# Nanobody substitutions against a Thermococcus DUF5615 protein

The target was a DUF5615 domain-containing protein from Thermococcus.

Target sequence: MRYLLDENIPFSLYKELQKKYDVRRVQEIRRGLPDGEVLRIARKEERILVTLDKDFARLQLASRKVTVVLIDIHPPTPWKVTELFVNNIKIVEENLGKLILMREDKVIVL

Starting nanobody (VHH), numbered sequentially along the chain: QVQLQESGGGLVQAGGSLRLSCAASGSIFSDAGMGWYRQAPGKQREFVAISSAGYIDYAGSVKGRFTISRDNAKNTVYLQMNSLEPEDTAVYYCNVIQGGRDYWGQGTQVTVSA

Backbone model:
Amino acid sequence: MRYLLDENIPFSLYKELQKKYDVRRVQEIRRGLPDGEVLRIARKEERILVTLDKDFARLQLASRKVTVVLIDIHPPTPWKVTELFVNNIKIVEENLGKLILMREDKVIVL
Amino acid sequence: QVQLQESGGGLVQAGGSLRLSCAASGSIFSDAGMGWYRQAPGKQREFVAISSAGYIDYAGSVKGRFTISRDNAKNTVYLQMNSLEPEDTAVYYCNVIQGGRDYWGQGTQVTVSA
């Protein structure tokens, strides 16, 4: 599994995923990349995009090409984001090419 | 197995309104995504709206003009389309997503005349 982490994803999730996976961060490519370019890179490099930005959810539904995980919790504290993703990573691995909404009480695969 | 039946399409003048309905038969999960896509002639299918477990979103081009709603007791999703423009002319497809699978209706034609 290969991951692309959007700019606002906590460093703690990056460190956790880096232990087992090939992980890139958007800010390490270039800061302020447009959303369409982020998706194009994720598709080209076959990476699962992880984001807090619901605009990526809409873009995923429009194209249906990239696996997108939207972590939709408020506030998105680093430890909650990391825990929520790690606890549900098996669902992500089972649903490539989908939109996966991670909320405090449930995970929804679209 | 999910089967979808769309209705409510037709011809309308610019500025008018239409309401599309999509009734789903079969077992529908309470957290299923139910939504709408559209395809204009010669163009790729594009996302219009989705409703799932309190999550609602719209394509930017229809936001503020279209409203998705859902009657879970009837397994029916609706699309209220107001302030229609000629650019909204397309075949509108109902979509249900559950269990990692997509289900599609046959489509209903919406034509907006100037």
């Amino acid at each position: 599994m290969r991951y692309l982490l959007d700019e606002n994803i906590p460093f703690s999730l990056y460190k956790e995923l880096q232990k087992k996976y090939d992980v890139r961060r958007v800010q390490e490519i270039r800061r302020g990349l447009p959303d369409g370019e982020v998706l194009r890179i994720a598709r080209k490099e076959e990476r699962i995009l992880v984001t807090l930005d619901k605009d990526f959810a809409r873009l995923q539904l429009a194209s249906r090409k990239v696996t997108v995980v939207l972590i939709d919790i408020h506030p998105p504290t680093p430890w909650k984001v990391t825990e929520l993703f790690v606890n549900n990573i098996k669902i992500v691995e089972e649903n490539l090419g989908k939109l996966i909404l991670m909320r405090e009480d449930k995970v929804i695969v679209l | 197995q999910v089967q979808l039946q769309e209705s409510g399409g037709g011809l309308v003048q610019a500025g008018g309104s239409l309401r599309l309905s999509c009734a789903a038969s079969g077992s529908i999960f309470s957290d299923a995504g139910m939504g709408w896509y559209r395809q204009a002639p010669g163009k790729q299918r594009e996302f219009v709206a989705i409703s799932s477990a309190g999550y609602i979103d719209y394509a930017g081009s229809v936001k503020g003009r279209f409203t998705i709603s859902r009657d879970n007791a009837k397994n029916t999703v609706y699309l209220q389309m107001n302030s229609l423009e000629p650019e909204d002319t397309a075949v509108y497809y109902c979509n249900v997503i559950q269990g990692g699978r997509d289900y599609w209706g046959q489509g209903t034609q919406v034509t907006v005349s100037a």

All structures and outcomes below came from computation, and none was measured.

## Step 1: G54W and Y55V

In the binder's CDR2, Gly54 grazed target Arg103, and Tyr55 rested against target Leu101 and Leu110. G54W with Y55V, compared with the starting design, was predicted to reduce affinity sharply.

The variant could not be placed reliably, so its contacts were unknown. Tryptophan may have crowded the loop, or valine may have covered the leucines poorly. The starting design remained the running best.

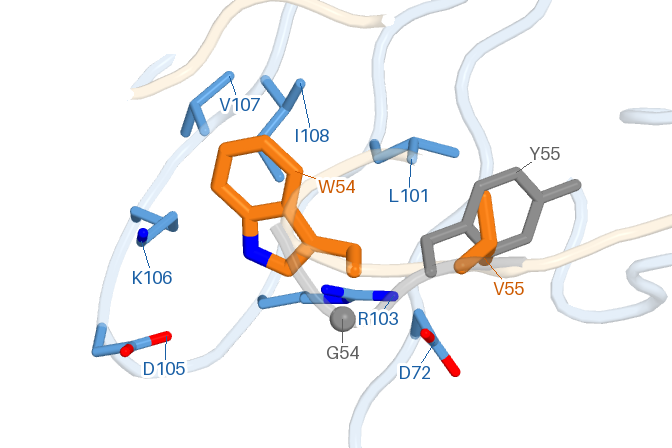
G54W and Y55V overlaid on the earlier pose near target Leu101, Arg103 and Ile108, with old side chains gray, new ones orange and target residues blue. Each close-up shows one of several predicted models, with close polar atoms joined by dashes; the discussion ignores those that don't recur across predictions.

## Step 2: S52I and I97E

Binder Ser52 in CDR2 and Ile97 in CDR3 both lay against target Leu110. Versus the running best, S52I with I97E bound far worse in the model.

No dependable complex emerged. A charged glutamate beside that nonpolar leucine was a plausible cost, although S52I could also have contributed.

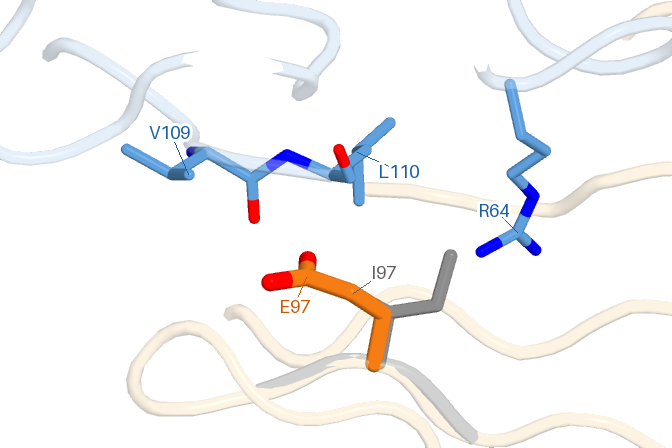
I97E overlaid on the earlier pose, with target Arg64, Val109 and Leu110.

## Step 3: N95Q and D102Y

Two CDR3 residues held target Arg64, Asn95 by a hydrogen bond and Asp102 by a salt bridge. The binder with N95Q and D102Y was expected to bind about as avidly as the running best, and was not kept.

Gln95 only brushed Arg64. Tyr102 hydrogen-bonded to Arg64 and to the backbone of target Leu110, against which it also packed, and binder Asp57 gained contact with target Arg58. The new interactions may have offset the lost ones.

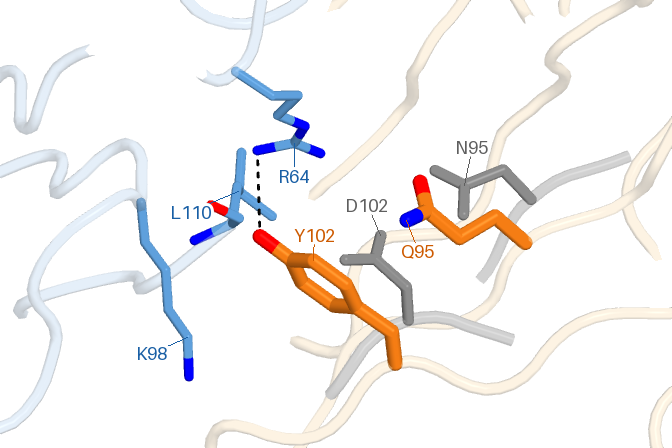
D102Y and N95Q with target Arg64, Lys98 and Leu110.

## Step 4: G33A and G100S

Gly33 in CDR1 lightly touched target Leu110, while the backbone of Gly100 in CDR3 hydrogen-bonded to target Lys98. What G33A with G100S produced was much weaker predicted binding.

The binding mode was uncertain. Glycine fits tight spaces and unusual backbone angles, so even a small side chain might have disturbed either loop.

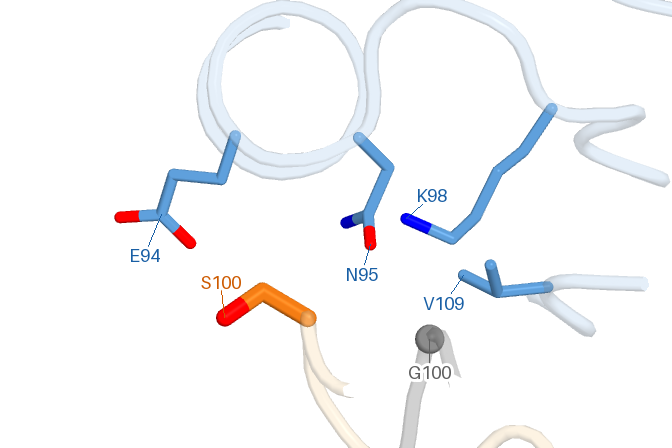
G100S with target Glu94, Asn95, Lys98 and Val109.

## Step 5: S52D and Y58L

In CDR2, Ser52 sat against target Leu110, and Tyr58 had marginal contact with target Arg58. The model's output for S52D with Y58L was severely impaired binding.

There was no trustworthy structure to inspect. Aspartate may have been costly to strip of water beside a leucine, but its effect could not be separated from the loss of the tyrosine.

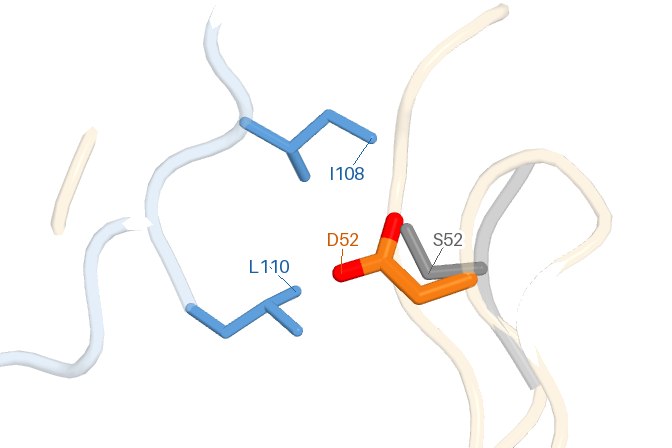
S52D overlaid on the earlier pose, with target Ile108 and Leu110.

## Step 6: G33V and D102E

Binder Gly33 skimmed target Leu110, and binder Asp102 paired with target Arg64. Of the running best and the G33V, D102E variant, the better predicted binder was the running best, by far.

The variant had no convincing placement. Glutamate kept the negative charge, which made the branched valine the likelier problem, though a longer acid could also have misaligned the salt bridge.

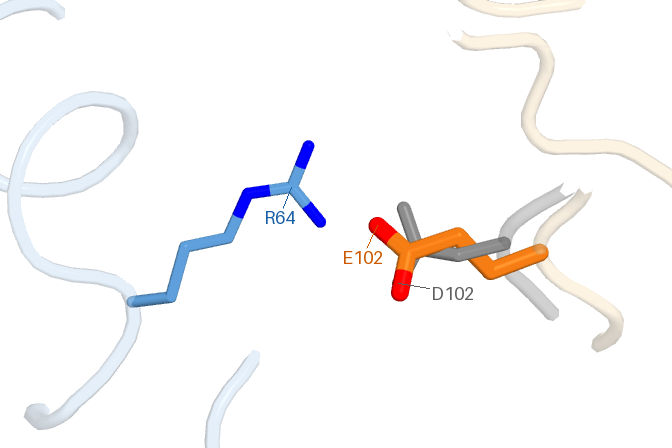
D102E overlaid on the earlier pose, with target Arg64.

## Step 7: I97F and G100W

In CDR3, Ile97 contacted target Leu110, and the Gly100 backbone bonded to target Lys98. I97F with G100W, compared with the running best, was predicted to lower affinity greatly.

The new contacts could not be established. Two aromatic side chains may have been more than this loop could fit against the target.

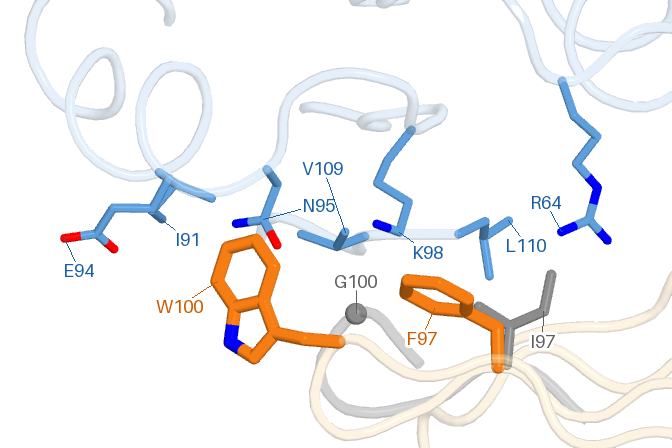
I97F and G100W overlaid on the earlier pose, with target Arg64, Lys98, Val109 and Leu110.

## Step 8: A53E and Y55L

In CDR2, the Ala53 backbone hydrogen-bonded to target Arg103, and Tyr55 covered target Leu101 and Leu110. Versus the running best, A53E with Y55L bound better in the model, and both substitutions were carried forward.

Glu53 traded the backbone bond for a salt bridge with target Lys106 and packing against target Ile108. Leu55 lay against target Ala57, and binder Asp57 gained contact with target Arg58. Pairing an acid with the lysine probably helped, although neither substitution was tested alone.

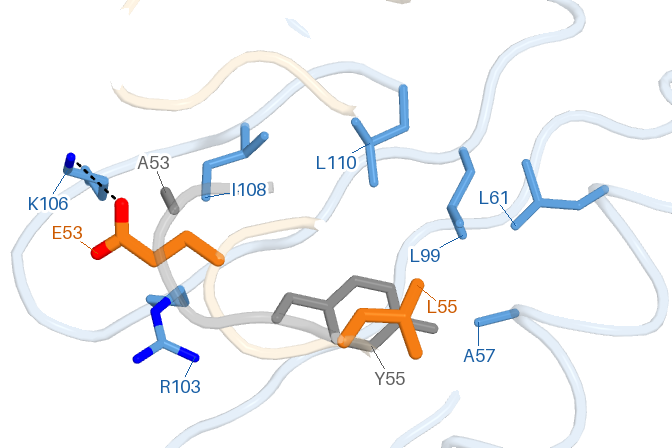
Y55L and A53E with target Ala57, Arg103, Lys106 and Ile108.

## Step 9: G33V and L55F

Binder Gly33 lay just within reach of target Leu110, and binder Leu55 touched target Ala57. What G33V with L55F produced was far weaker computed binding.

No reliable arrangement was found. G33V had now accompanied large losses with different partners, suggesting that position 33 had little room, though the phenylalanine was not cleared.

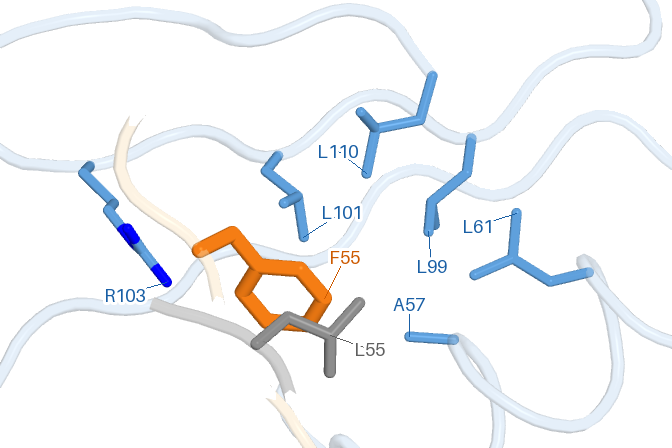
L55F with target Ala57, Leu61, Leu101 and Leu110.

## Step 10: S52V and I97F

Binder Ser52 and Ile97 shared target Leu110 as a packing partner. The model's output for S52V with I97F was heavily impaired binding.

The complex was too uncertain to read. As in step 7, a rigid ring may have fitted badly in the space that isoleucine had filled.

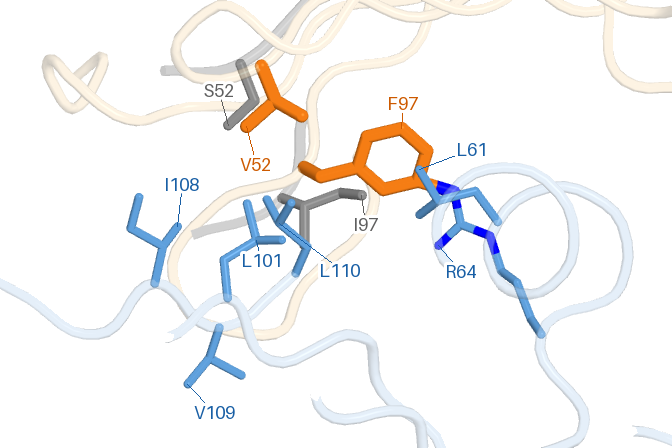
I97F and S52V with target Leu61, Arg64, Ile108 and Leu110.

## Step 11: L55I and G100Y

Binder Leu55 met target Ala57, and binder Gly100 offered its backbone to target Lys98. Of the running best and the L55I, G100Y variant, the running best was the much stronger predicted binder.

The variant's position was unresolved. Replacing glycine with tyrosine was the more drastic change and the likelier cause, although isoleucine's branching near the backbone might also have mattered.

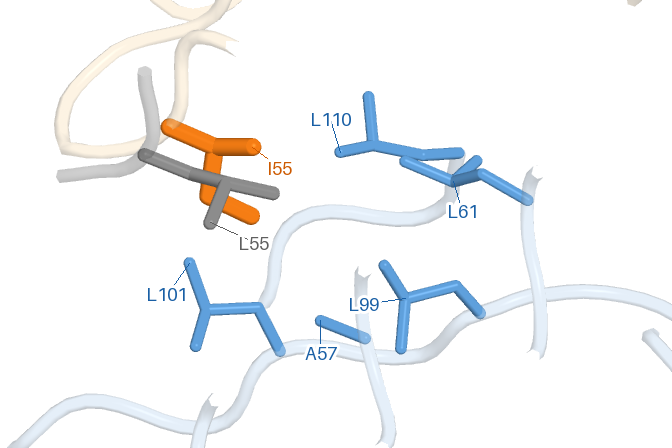
L55I with target Ala57, Leu61, Leu101 and Leu110.

## Step 12: S52I and I97F

Binder Ser52 and Ile97, both against target Leu110, were enlarged together again. S52I with I97F, compared with the running best, was predicted to reduce affinity steeply.

No credible binding geometry resulted. Every pair containing I97F had fared this way, suggesting that shape mattered at position 97 as well as hydrophobicity.

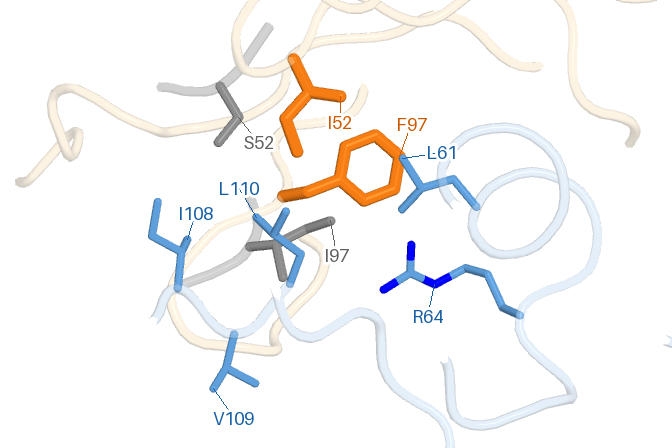
I97F and S52I with target Leu61, Arg64, Ile108 and Leu110.

## Step 13: G54I and G100I

Binder Gly54 made glancing contact with target Lys54, Asp72 and Arg103, and the binder's Gly100 backbone bonded to target Lys98. Versus the running best, G54I with G100I bound far worse in the model.

The interface could not be modelled with confidence. Isoleucine restricts the backbone and adds bulk, and either glycine site may have been unable to accept that.

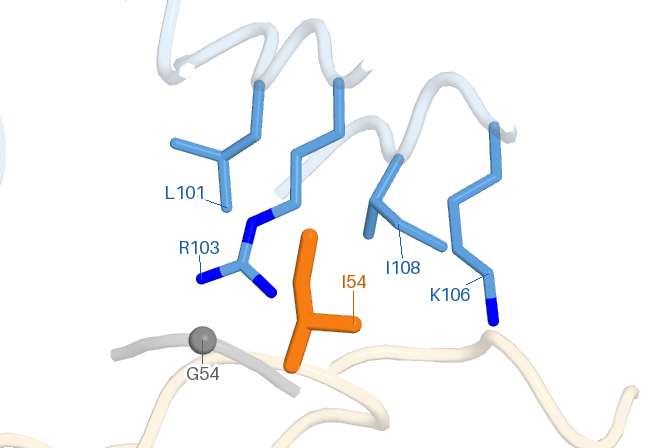
G54I with target Leu101, Arg103, Lys106 and Ile108.

## Step 14: D57L and G99R

Asp57 in CDR2 lay against target Arg58 and formed a salt bridge with it, while Gly99 in CDR3 scarcely reached target Val109. The binder with D57L and G99R was expected to bind far more avidly than the running best, and replaced it.

Leu57 packed against target Ala57 and Arg58, and binder Arg99 and Gly100 both made backbone-to-backbone hydrogen bonds with Val109. Binder Glu53 gained a backbone bond to target Arg103 but left Ile108, binder Leu55 shifted from target Ala57 to Lys54, and binder Ser52 loosened from target Leu110. Nonpolar contact on the helix and backbone pairing along the strand together seemed to outweigh the lost salt bridge.

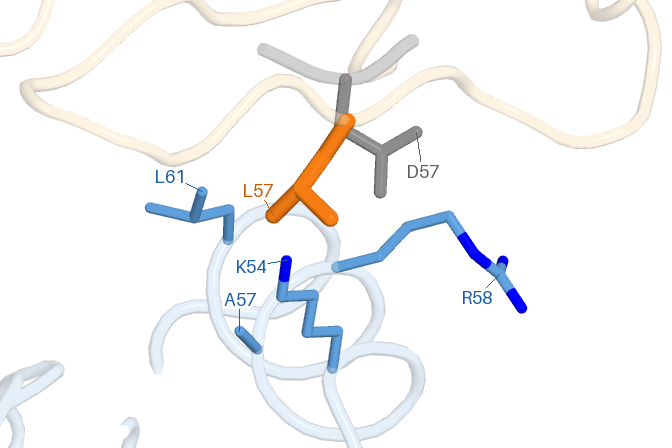
D57L with target Lys54, Ala57, Arg58 and Leu61.

## Step 15: D31L and L55M

Asp31 in CDR1 rested on target Ile108, and binder Leu55 on target Lys54 and Leu101. What D31L with L55M produced was weaker predicted binding, and the pair was dropped.

Leu31 touched target Lys106 as well as Ile108, but Met55 kept only Leu101, and binder Arg99 lost its backbone bond to target Val109. Those losses may have exceeded any gain in CDR1.

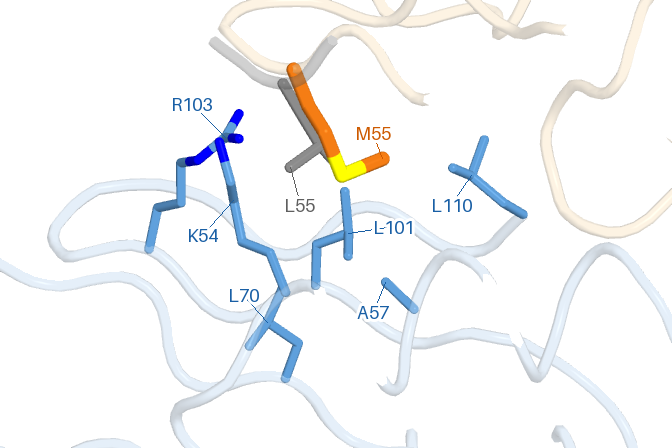
L55M with target Lys54, Ala57, Leu70 and Leu101.

## Step 16: S52V and R99N

Binder Ser52 now only grazed target Leu101, Ile108 and Leu110, and binder Arg99 paired with target Val109 through the backbone. The model's output for S52V with R99N was improved binding, and this variant became the running best.

Val52 packed against Ile108 and Leu110, binder Glu53 regained Ile108, and Asn99 kept the backbone bond, which evidently did not require arginine. Valine plausibly filled a nonpolar gap, though R99N may have shared the credit. The result also pointed toward I97F as the difficulty in step 10, albeit in a different background.

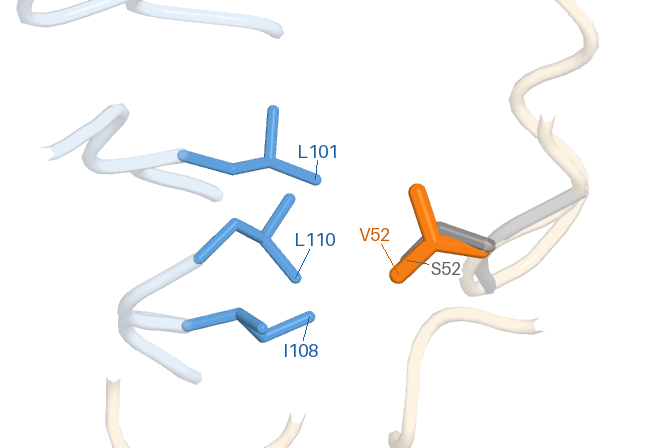
S52V with target Leu101, Ile108 and Leu110.

## Step 17: G33T and D102L

Binder Gly33 brushed target Leu110, and binder Asp102 held its salt bridge to target Arg64. Of the running best and the G33T, D102L variant, the better predicted binder was the running best, by a wide margin.

Thr33 packed against Leu110, but Leu102 found no stable partner, and framework Tyr37 lost its hydrogen bonds to Arg64 and the target's Leu61 backbone. Binder Asp31 left target Ile108 for a salt bridge with Lys106, and binder Glu53 gained one with target Arg103. These apparently could not make up for the broken network around Arg64, to which either substitution could have contributed.

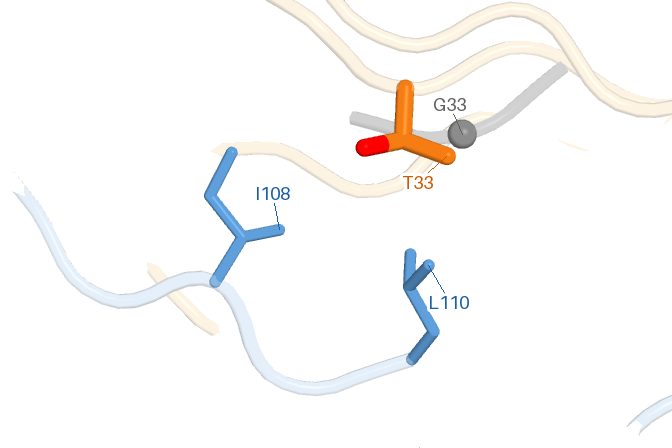
G33T with target Ile108 and Leu110.

## Step 18: E53L and L55F

Binder Glu53 had a backbone bond to target Arg103, a salt bridge to Lys106 and contact with Ile108; binder Leu55 touched target Lys54 and Leu101. E53L with L55F, compared with the running best, was predicted to reduce affinity.

Leu53 kept the same partners but could only pack against Lys106, which paired with binder Asp31 instead. Phe55 additionally reached target Leu70 and Asp72, while Asp31 lost Ile108 and binder Val52 lost target Leu110. Removing the acid may have been costly, or the ring may have displaced neighbouring packing.

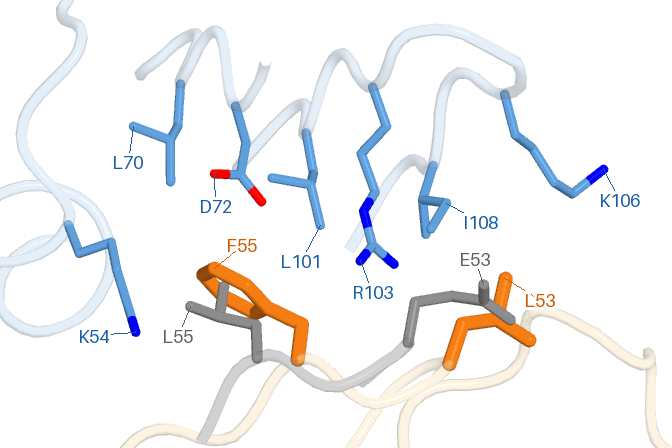
L55F and E53L with target Lys54, Leu70, Leu101, Lys106 and Ile108.

## Step 19: G33A and L57D

Binder Gly33 skimmed target Leu110, and binder Leu57 lay across target Lys54, Ala57 and Arg58. Versus the running best, G33A with L57D bound far worse in the model.

Ala33 still hardly reached Leu110. Asp57 restored the salt bridge with Arg58 but sat near the like-charged target Asp55. Binder Glu53 gained a salt bridge to target Arg103, while binder Phe47, Val52 and Gly100 lost their respective interactions with target Leu61, Ile108 and Lys98. Charge repulsion and poorer packing would fit step 14, but G33A had also accompanied a large loss in step 4.

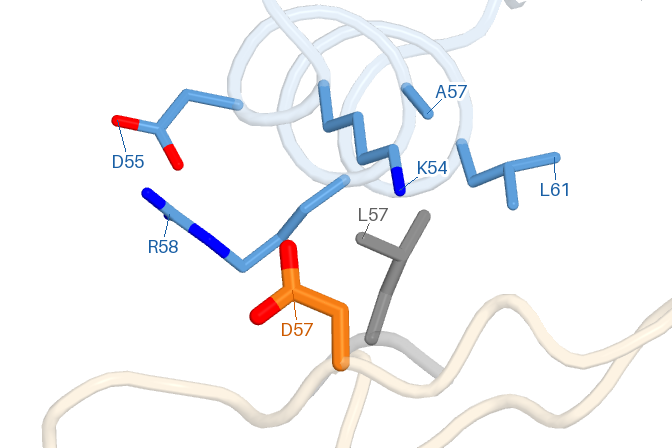
L57D with target Lys54, Asp55, Ala57 and Arg58.

## The final design

The best design overall came from step 16 and carried S52V, A53E, Y55L, D57L and G99N relative to the start. It was predicted to bind far better than the starting nanobody, through a confidently modelled interface.

Final sequence: QVQLQESGGGLVQAGGSLRLSCAASGSIFSDAGMGWYRQAPGKQREFVAISVEGLILYAGSVKGRFTISRDNAKNTVYLQMNSLEPEDTAVYYCNVIQNGRDYWGQGTQVTVSA

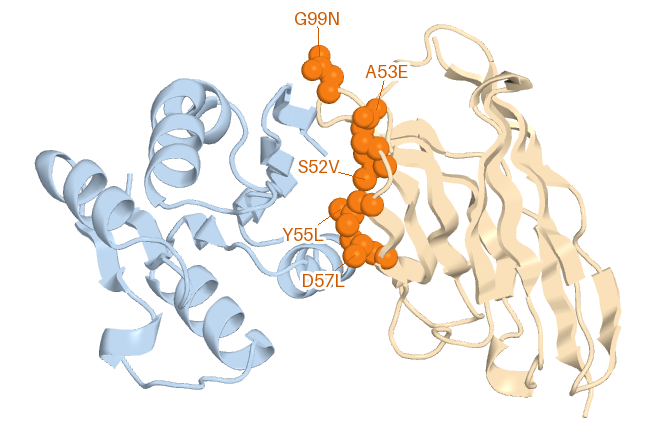
The final complex, with the target pale blue, the binder pale orange and side chains that differ from the start as orange spheres.

## What this target wants from a binder

The predictions favored medium-sized aliphatic side chains on the target's nonpolar surfaces. Binder Val52 and Ile97 met target Leu110, with Val52 also reaching Ile108. Binder Leu55 lay against target Lys54 and Leu101, and binder Leu57 covered the target helix at Lys54, Ala57 and Arg58. The unchanged binder residues Phe47 and Ile50 packed against target Leu61.

The favored polar contacts were acids at binder positions 53 and 102, facing target Lys106 and Arg64, with binder Tyr37 also bonding to Arg64. Tyrosine at 102, alongside N95Q, did about as well as aspartate. Binder positions 99 and 100 paired with target Val109 through the backbone, with either arginine or asparagine at 99.

The predictions disfavored variants that replaced binder Gly33, Gly54 or Gly100, put phenylalanine or glutamate at 97, exchanged Leu55 for another hydrophobic residue, or returned aspartate to 57 near target Asp55. Because substitutions always came in pairs, these preferences remained inferences, best supported at positions 33, 97 and 100, where losses recurred with different partners.